Biochemist: The target is a ferrous iron transporter FeoA-like domain-containing protein from Eubacteriales.

Target sequence: MTHIVQLTELKRGEKAVITELISFKEMRRRLQDMGMIEGTTVECVGKSPLGDPCAFLIRGAVIALRKEDAGSVMVECSD

Starting minibinder: NKYDKAFKESEELAKKLGVSVDYMKKYFEWFLQLLLEHKDIPGFRVIFILDGPGEPLDILLSEIAQKYKDAFHQ

Predicted structure:
Amino acid sequence: MTHIVQLTELKRGEKAVITELISFKEMRRRLQDMGMIEGTTVECVGKSPLGDPCAFLIRGAVIALRKEDAGSVMVECSD
Amino acid sequence: NKYDKAFKESEELAKKLGVSVDYMKKYFEWFLQLLLEHKDIPGFRVIFILDGPGEPLDILLSEIAQKYKDAFHQ
Repeated sequence: MTHIVQLTELKRGEKAVITELISFKEMRRRLQDMGMIEGTTVECVGKSPLGDPCAFLIRGAVIALRKEDAGSVMVECSD
Repeated sequence: NKYDKAFKESEELAKKLGVSVDYMKKYFEWFLQLLLEHKDIPGFRVIFILDGPGEPLDILLSEIAQKYKDAFHQ
């Protein structure tokens, strides 16, 4: 079974596939330039001490995002 | 080591901004752990996207991210 959630819902070590970016124009472009596009696999590699920002591994890069921005990335993950 | 300077500069900045030095240290340690855990991946890099509203903590996080990037890519 799979379900669609916000990127922020991934726990450390969980992987998912990006399905949609609902970010505003400028942030969306920045995320897409780093490879955050539909069909790309992303893994949560950790959350900072207060849970914000969060860190994700995508295409060989670790990207640290604020919770607000990570919440604009929709992913499909397995139960 | 090359991260010691970044740490000291970040500590001084936290004091100037009135941000908890303890939180600054925890964020610094977390970022360093991310770098070290992934340093062996070919082509590995860390990219920080911090787009805060200019509050003292957001300013500190942005400076920590820049100092890490500068030190990591030396």

Structural biologist: The structures and every effect on binding are computed predictions, not measurements.

Biochemist: What does F44I do to the binder?

Structural biologist: It ranks worse than the start. F44, in a binder loop, rests against the target's V62. The mutant cannot be placed reliably on the target, so its contacts offer no explanation.

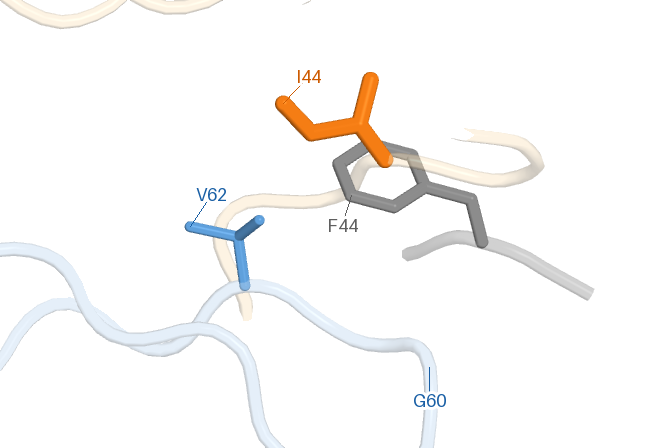
F44I near target G60 and V62, with the old side chain gray, the new one orange and target residues blue. Only one of the repeated predictions is pictured each time, with dashes for its possible hydrogen bonds; a bond that most other predictions lack is treated as absent in the text.

Biochemist: And L34F, F44M and D58E together?

Structural biologist: The calculation disfavors them. In the start, binder L34 touches target A55, F44 touches target V62, and D58 forms a salt bridge with target R66. The mutant's placement is uncertain, and no single change can be blamed.

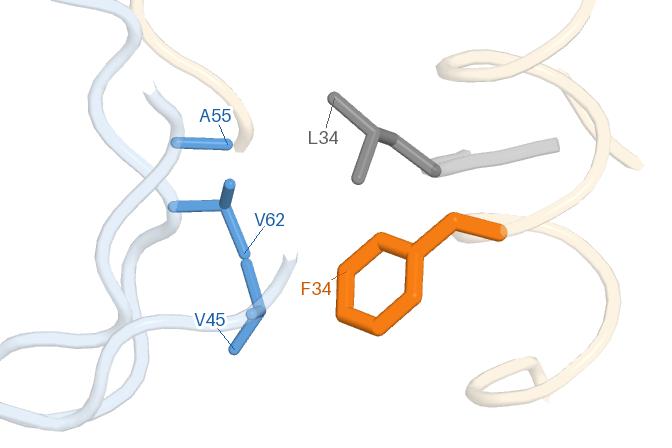
L34F with target V45, A55 and V62.

Biochemist: What about L34Y alone?

Structural biologist: It is predicted to bind worse, so the start remains the running best. A larger, more polar tyrosine may fit poorly where the binder's second helix meets target A55, but there is no dependable structure to confirm that.

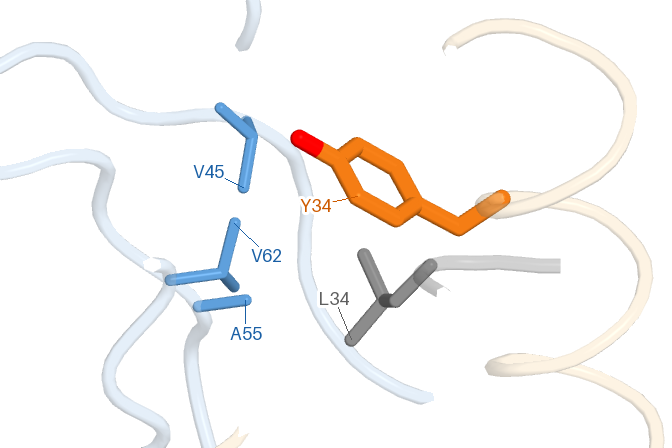
L34Y with target V45, A55 and V62.

Biochemist: How do D51S, G52N and Y68L fare?

Structural biologist: This mutant ranks far better and becomes the running best. Binder D51 only grazes target R66 and D69 beforehand. Neither the new loop residues, S51 and N52, nor L68 in the third helix holds a steady target contact, though binder W30 gains one with target C54. Removing a negative charge near D69 might help, but the contacts don't explain so large a gain, and the changes aren't separated.

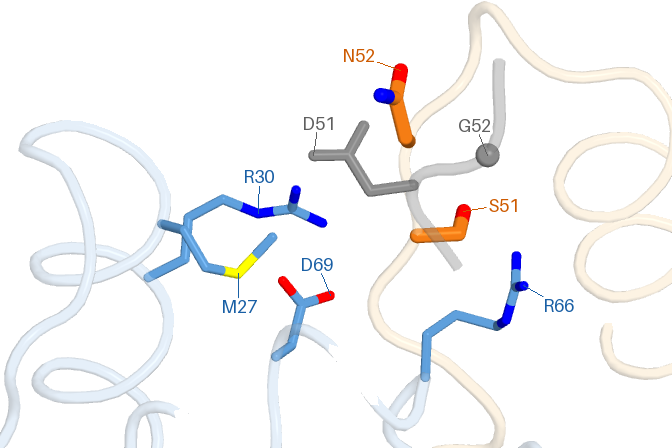
D51S and G52N with target M27, R30, R66 and D69.

Biochemist: What does L34Y do on this background?

Structural biologist: The modelled interface deteriorates sharply. Leucine sits against target A55 and V62, whereas tyrosine meets V45, and binder H38 loses its contacts with V45 and V62. The bigger ring probably crowds its neighbor off that hydrophobic patch.

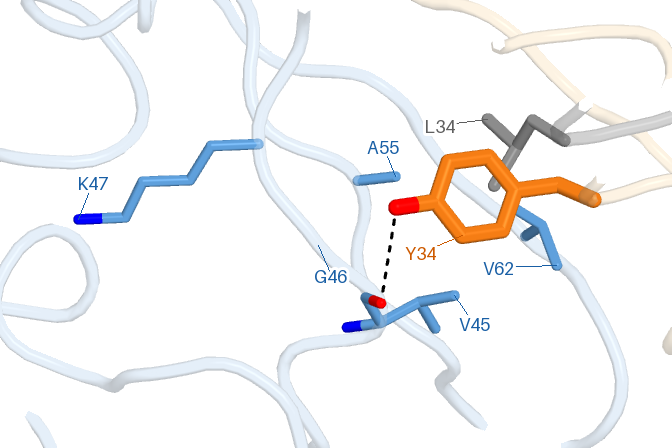
L34Y with target V45, G46, K47, A55 and V62.

Biochemist: And Y27M, in the same helix?

Structural biologist: It ranks about the same, and Y27 stays. Tyrosine lies against target S48, L50 and P53 and hydrogen-bonds to the backbone of D52. Methionine keeps only S48 and P53, suggesting that the hydrogen bond adds little.

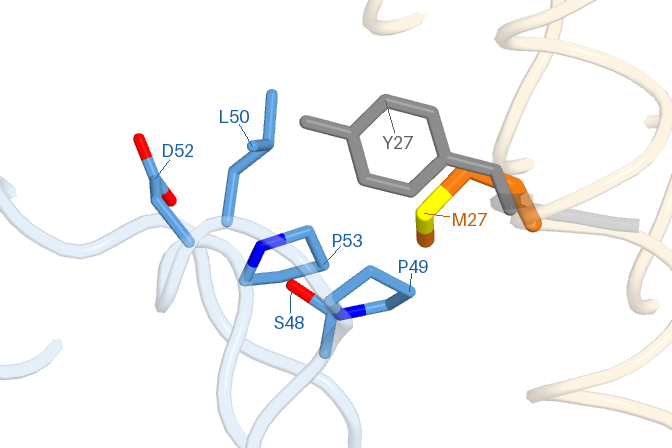
Y27M with target S48, L50, D52 and P53.

Biochemist: What happens with D58A?

Structural biologist: Predicted binding is worse. D58, in the binder's third helix, pairs with the positive charge of target R66. Alanine is uncharged and hardly reaches it, so the lost salt bridge is the likely cost.

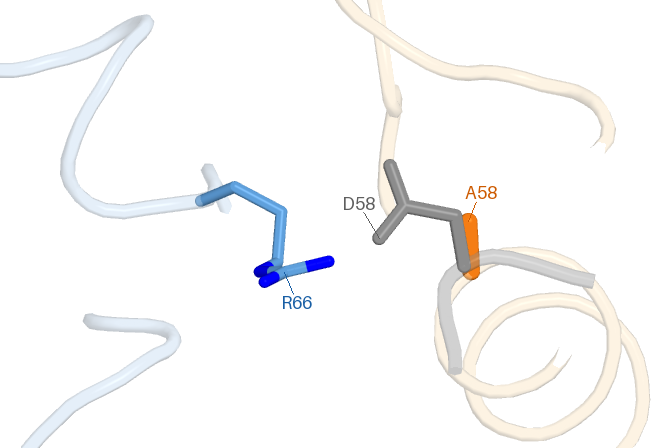
D58A with target R66.

Biochemist: How about combining L34Y, F48Y and L61F?

Structural biologist: That ranks far worse. In the running best, binder L34 contacts target A55 and V62, F48 on the binder's strand brushes target A64, and L61 in its third helix meets target P53. The mutant has no reliable placement. L34Y is already strongly disfavored alone, so the other changes can't be judged.

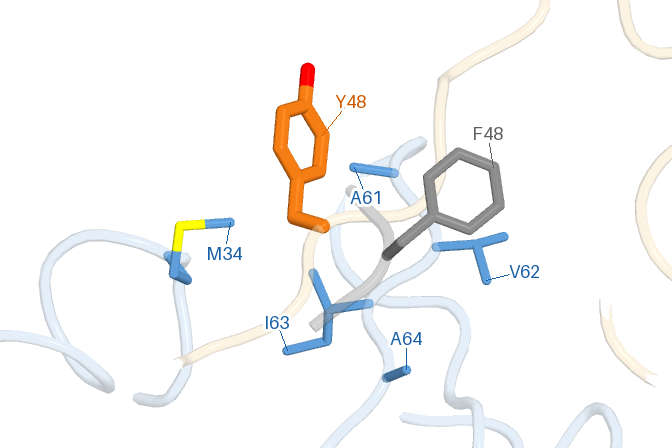
F48Y with target M34, A61, V62, I63 and A64.

Biochemist: What does Y27I give?

Structural biologist: The ranking hardly moves, and the change is not kept. Isoleucine only skims target S48, P49, D52 and P53. Meanwhile binder Y23 picks up a hydrogen bond to the D52 backbone, and binder W30 and S51 gain contacts with target G46 and R66, respectively, which may compensate.

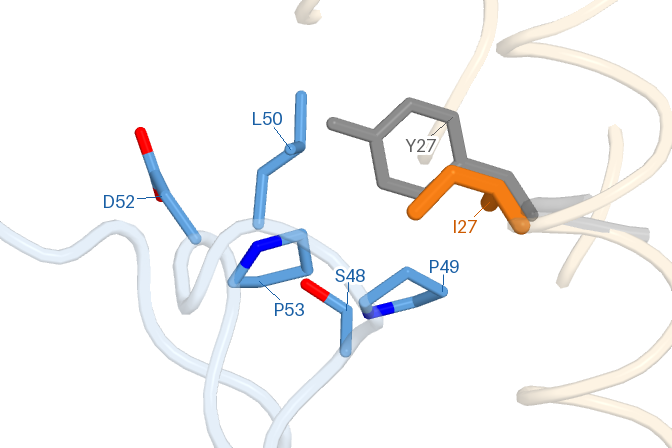
Y27I with target S48, P49, D52 and P53.

Biochemist: And L50S, in the loop after the binder's strand?

Structural biologist: The modelled interface improves, making this the running best. The leucine makes only glancing contact with target R30 and D69. With serine, backbone hydrogen bonds link binder S50 to R30 and binder S51 to D69. A small polar residue plausibly lets the loop settle against this charged surface.

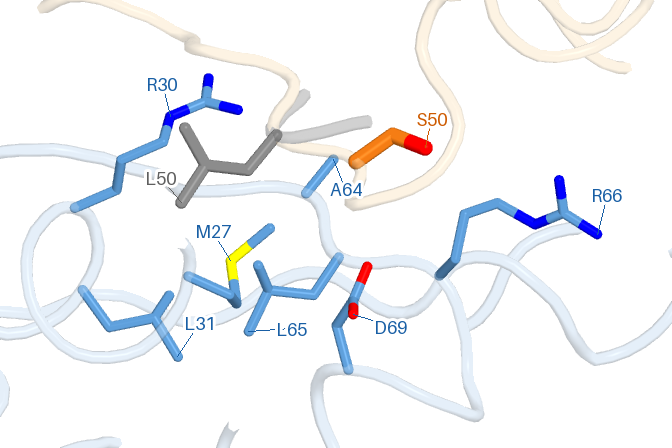
L50S with target M27, R30, R66 and D69.

Biochemist: How does F48I compare?

Structural biologist: It is disfavored by the calculation. Here the phenylalanine lies against target P53, A64 and R66, while isoleucine scarcely reaches A64. Binder W30 and F31 also lose A64, and binder V46 loses target V62. A new backbone hydrogen bond between binder I49 and target R66 apparently cannot replace that packing.

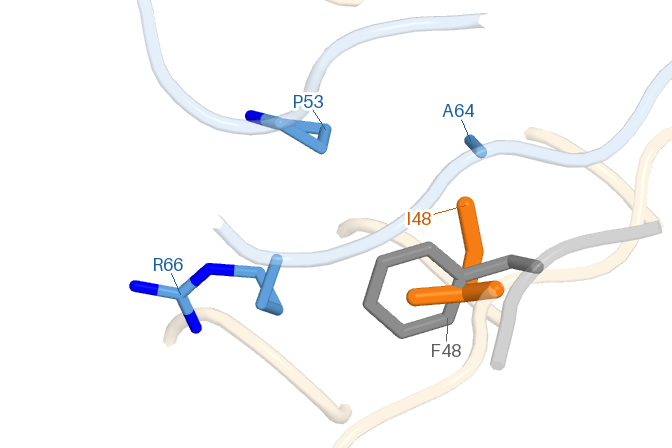
F48I with target P53, A64 and R66.

Biochemist: What about its neighbor, with I49W?

Structural biologist: Predicted binding is essentially unchanged, so I49 stays. Isoleucine contacts target M27, I63 and L65; tryptophan spreads over M27, R30, L31, M34, L65 and D69. Both keep the backbone hydrogen bond with target A64. However, binder V46 loses target V62 and binder I47 loses target M34, so the extra bulk may simply trade some contacts for others.

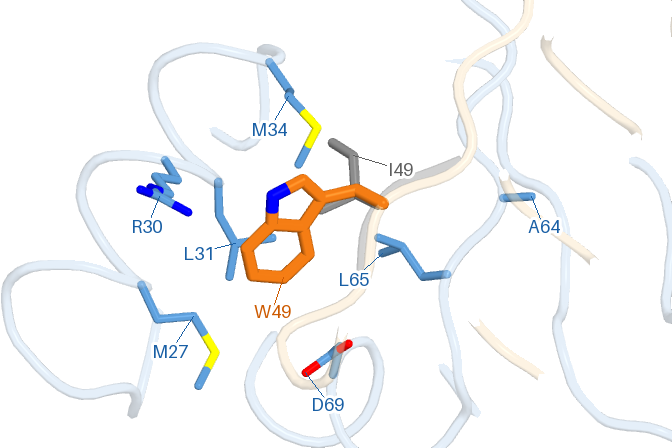
I49W with target M27, R30, L31, M34, L65 and D69.

Biochemist: And D40E?

Structural biologist: It ranks level with the running best and is not carried forward. Neither acidic side chain at this binder loop position makes lasting contact with the target.

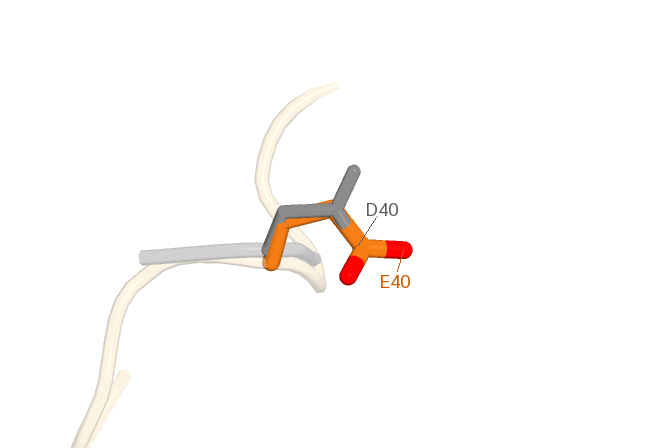
D40E, with no target residue close enough to be drawn.

Biochemist: What does F44I do in the current running best?

Structural biologist: Here it is favored by the calculation and is kept. Phenylalanine contacts target V62, whereas isoleucine meets A61, and binder I47 gains target I63. The same change ranks worse in the start, so its effect seems to depend on the changes adopted since, though the contacts don't show how.

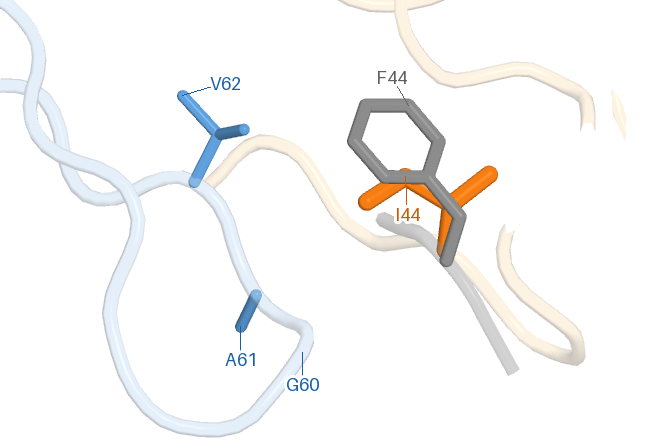
F44I with target G60, A61 and V62.

Biochemist: How do E37Q, F48I and N52K do together?

Structural biologist: The mutant ranks worse. Binder E37, in the second helix, loses its salt bridge with target R12. I48 only brushes target R30 and A64, giving up the ring's packing. Binder N52 by now hydrogen-bonds to target E68, which lysine hardly touches despite its opposite charge. Binder Y27 does gain a hydrogen bond to the target's D52 backbone. Only F48I is also disfavored alone, so the cost of the others is unclear.

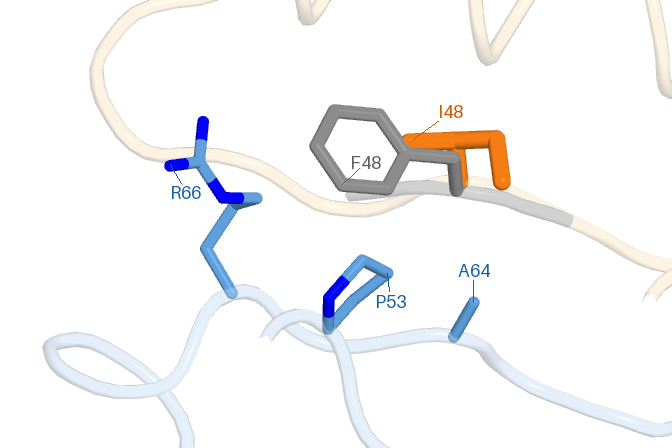
F48I with target P53, A64 and R66.

Biochemist: What about Y23V?

Structural biologist: The calculation has no real preference, and Y23 stays. Either side chain reaches from the binder's second helix to target L50, so a smaller hydrophobic group seems sufficient. Binder Y27 again gains its bond to the target's D52 backbone.

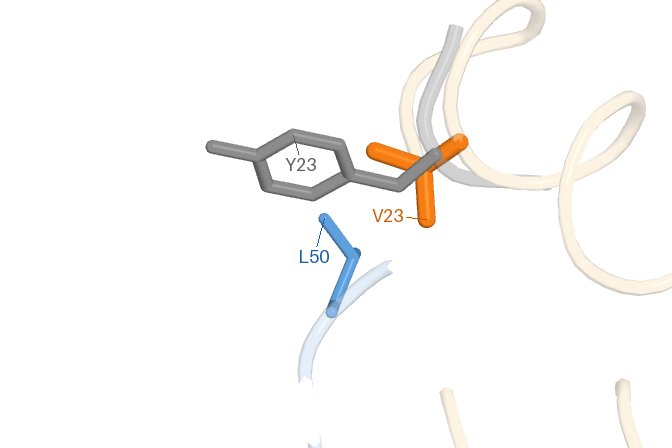
Y23V with target L50.

Biochemist: And I49N?

Structural biologist: It is predicted to bind worse. Isoleucine nestles among target M27, L31, I63 and L65. Asparagine keeps the backbone bond with target A64, hydrogen-bonds to R30 and touches M34, while binder Y27 bonds to the target's D52 backbone. Those gains probably don't repay leaving the hydrophobic patch.

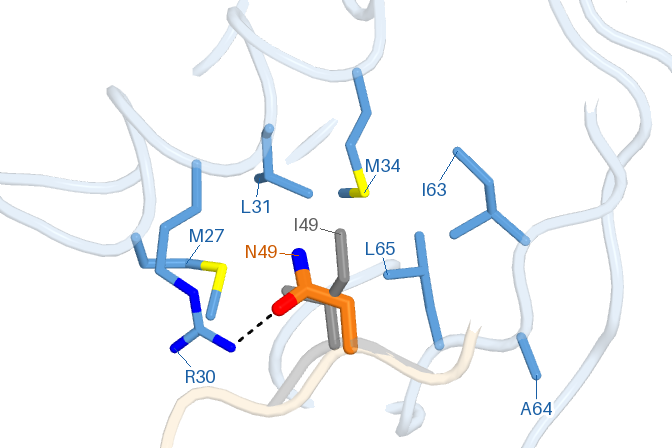
I49N with target M27, R30, L31, M34, I63 and L65.

Biochemist: Which design is best overall?

Structural biologist: The one carrying F44I, L50S, D51S, G52N and Y68L. It ranks far better than the start, and its interface is predicted with confidence.

Final sequence: NKYDKAFKESEELAKKLGVSVDYMKKYFEWFLQLLLEHKDIPGIRVIFISSNPGEPLDILLSEIAQKLKDAFHQ

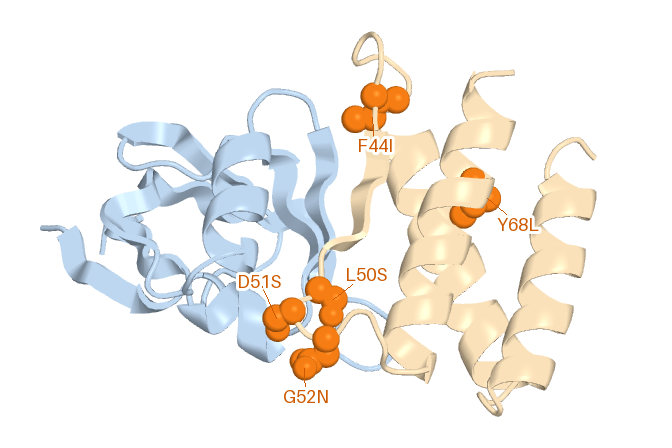
The whole final complex, with the target pale blue, the binder pale orange and side chains that differ from the start as orange spheres.

Biochemist: So what does this target want from a binder?

Structural biologist: The predictions favor a binder strand whose backbone, at R45, I47 and I49, pairs with target V62 and A64. On that strand they prefer phenylalanine to isoleucine at 48, against target P53, A64 and R66, and a hydrophobic residue at 49, facing target M27 and L65. Small polar residues suit the following loop, near target R30, E68 and D69, although only serine at 50 is tested alone. Isoleucine at 44 is favored only with the other adopted changes present.

On the binder's second helix, W30 lies across the target's surface from K47 to A55, though it is never varied. Leucine is preferred at 34, while 23 and 27 tolerate smaller hydrophobic residues. Binder E37 and D58 pair with target R12 and R66, with the clearer evidence for D58. The predictions argue against tyrosine at 34, isoleucine at 48, polar asparagine at 49 and removing the charge at 58.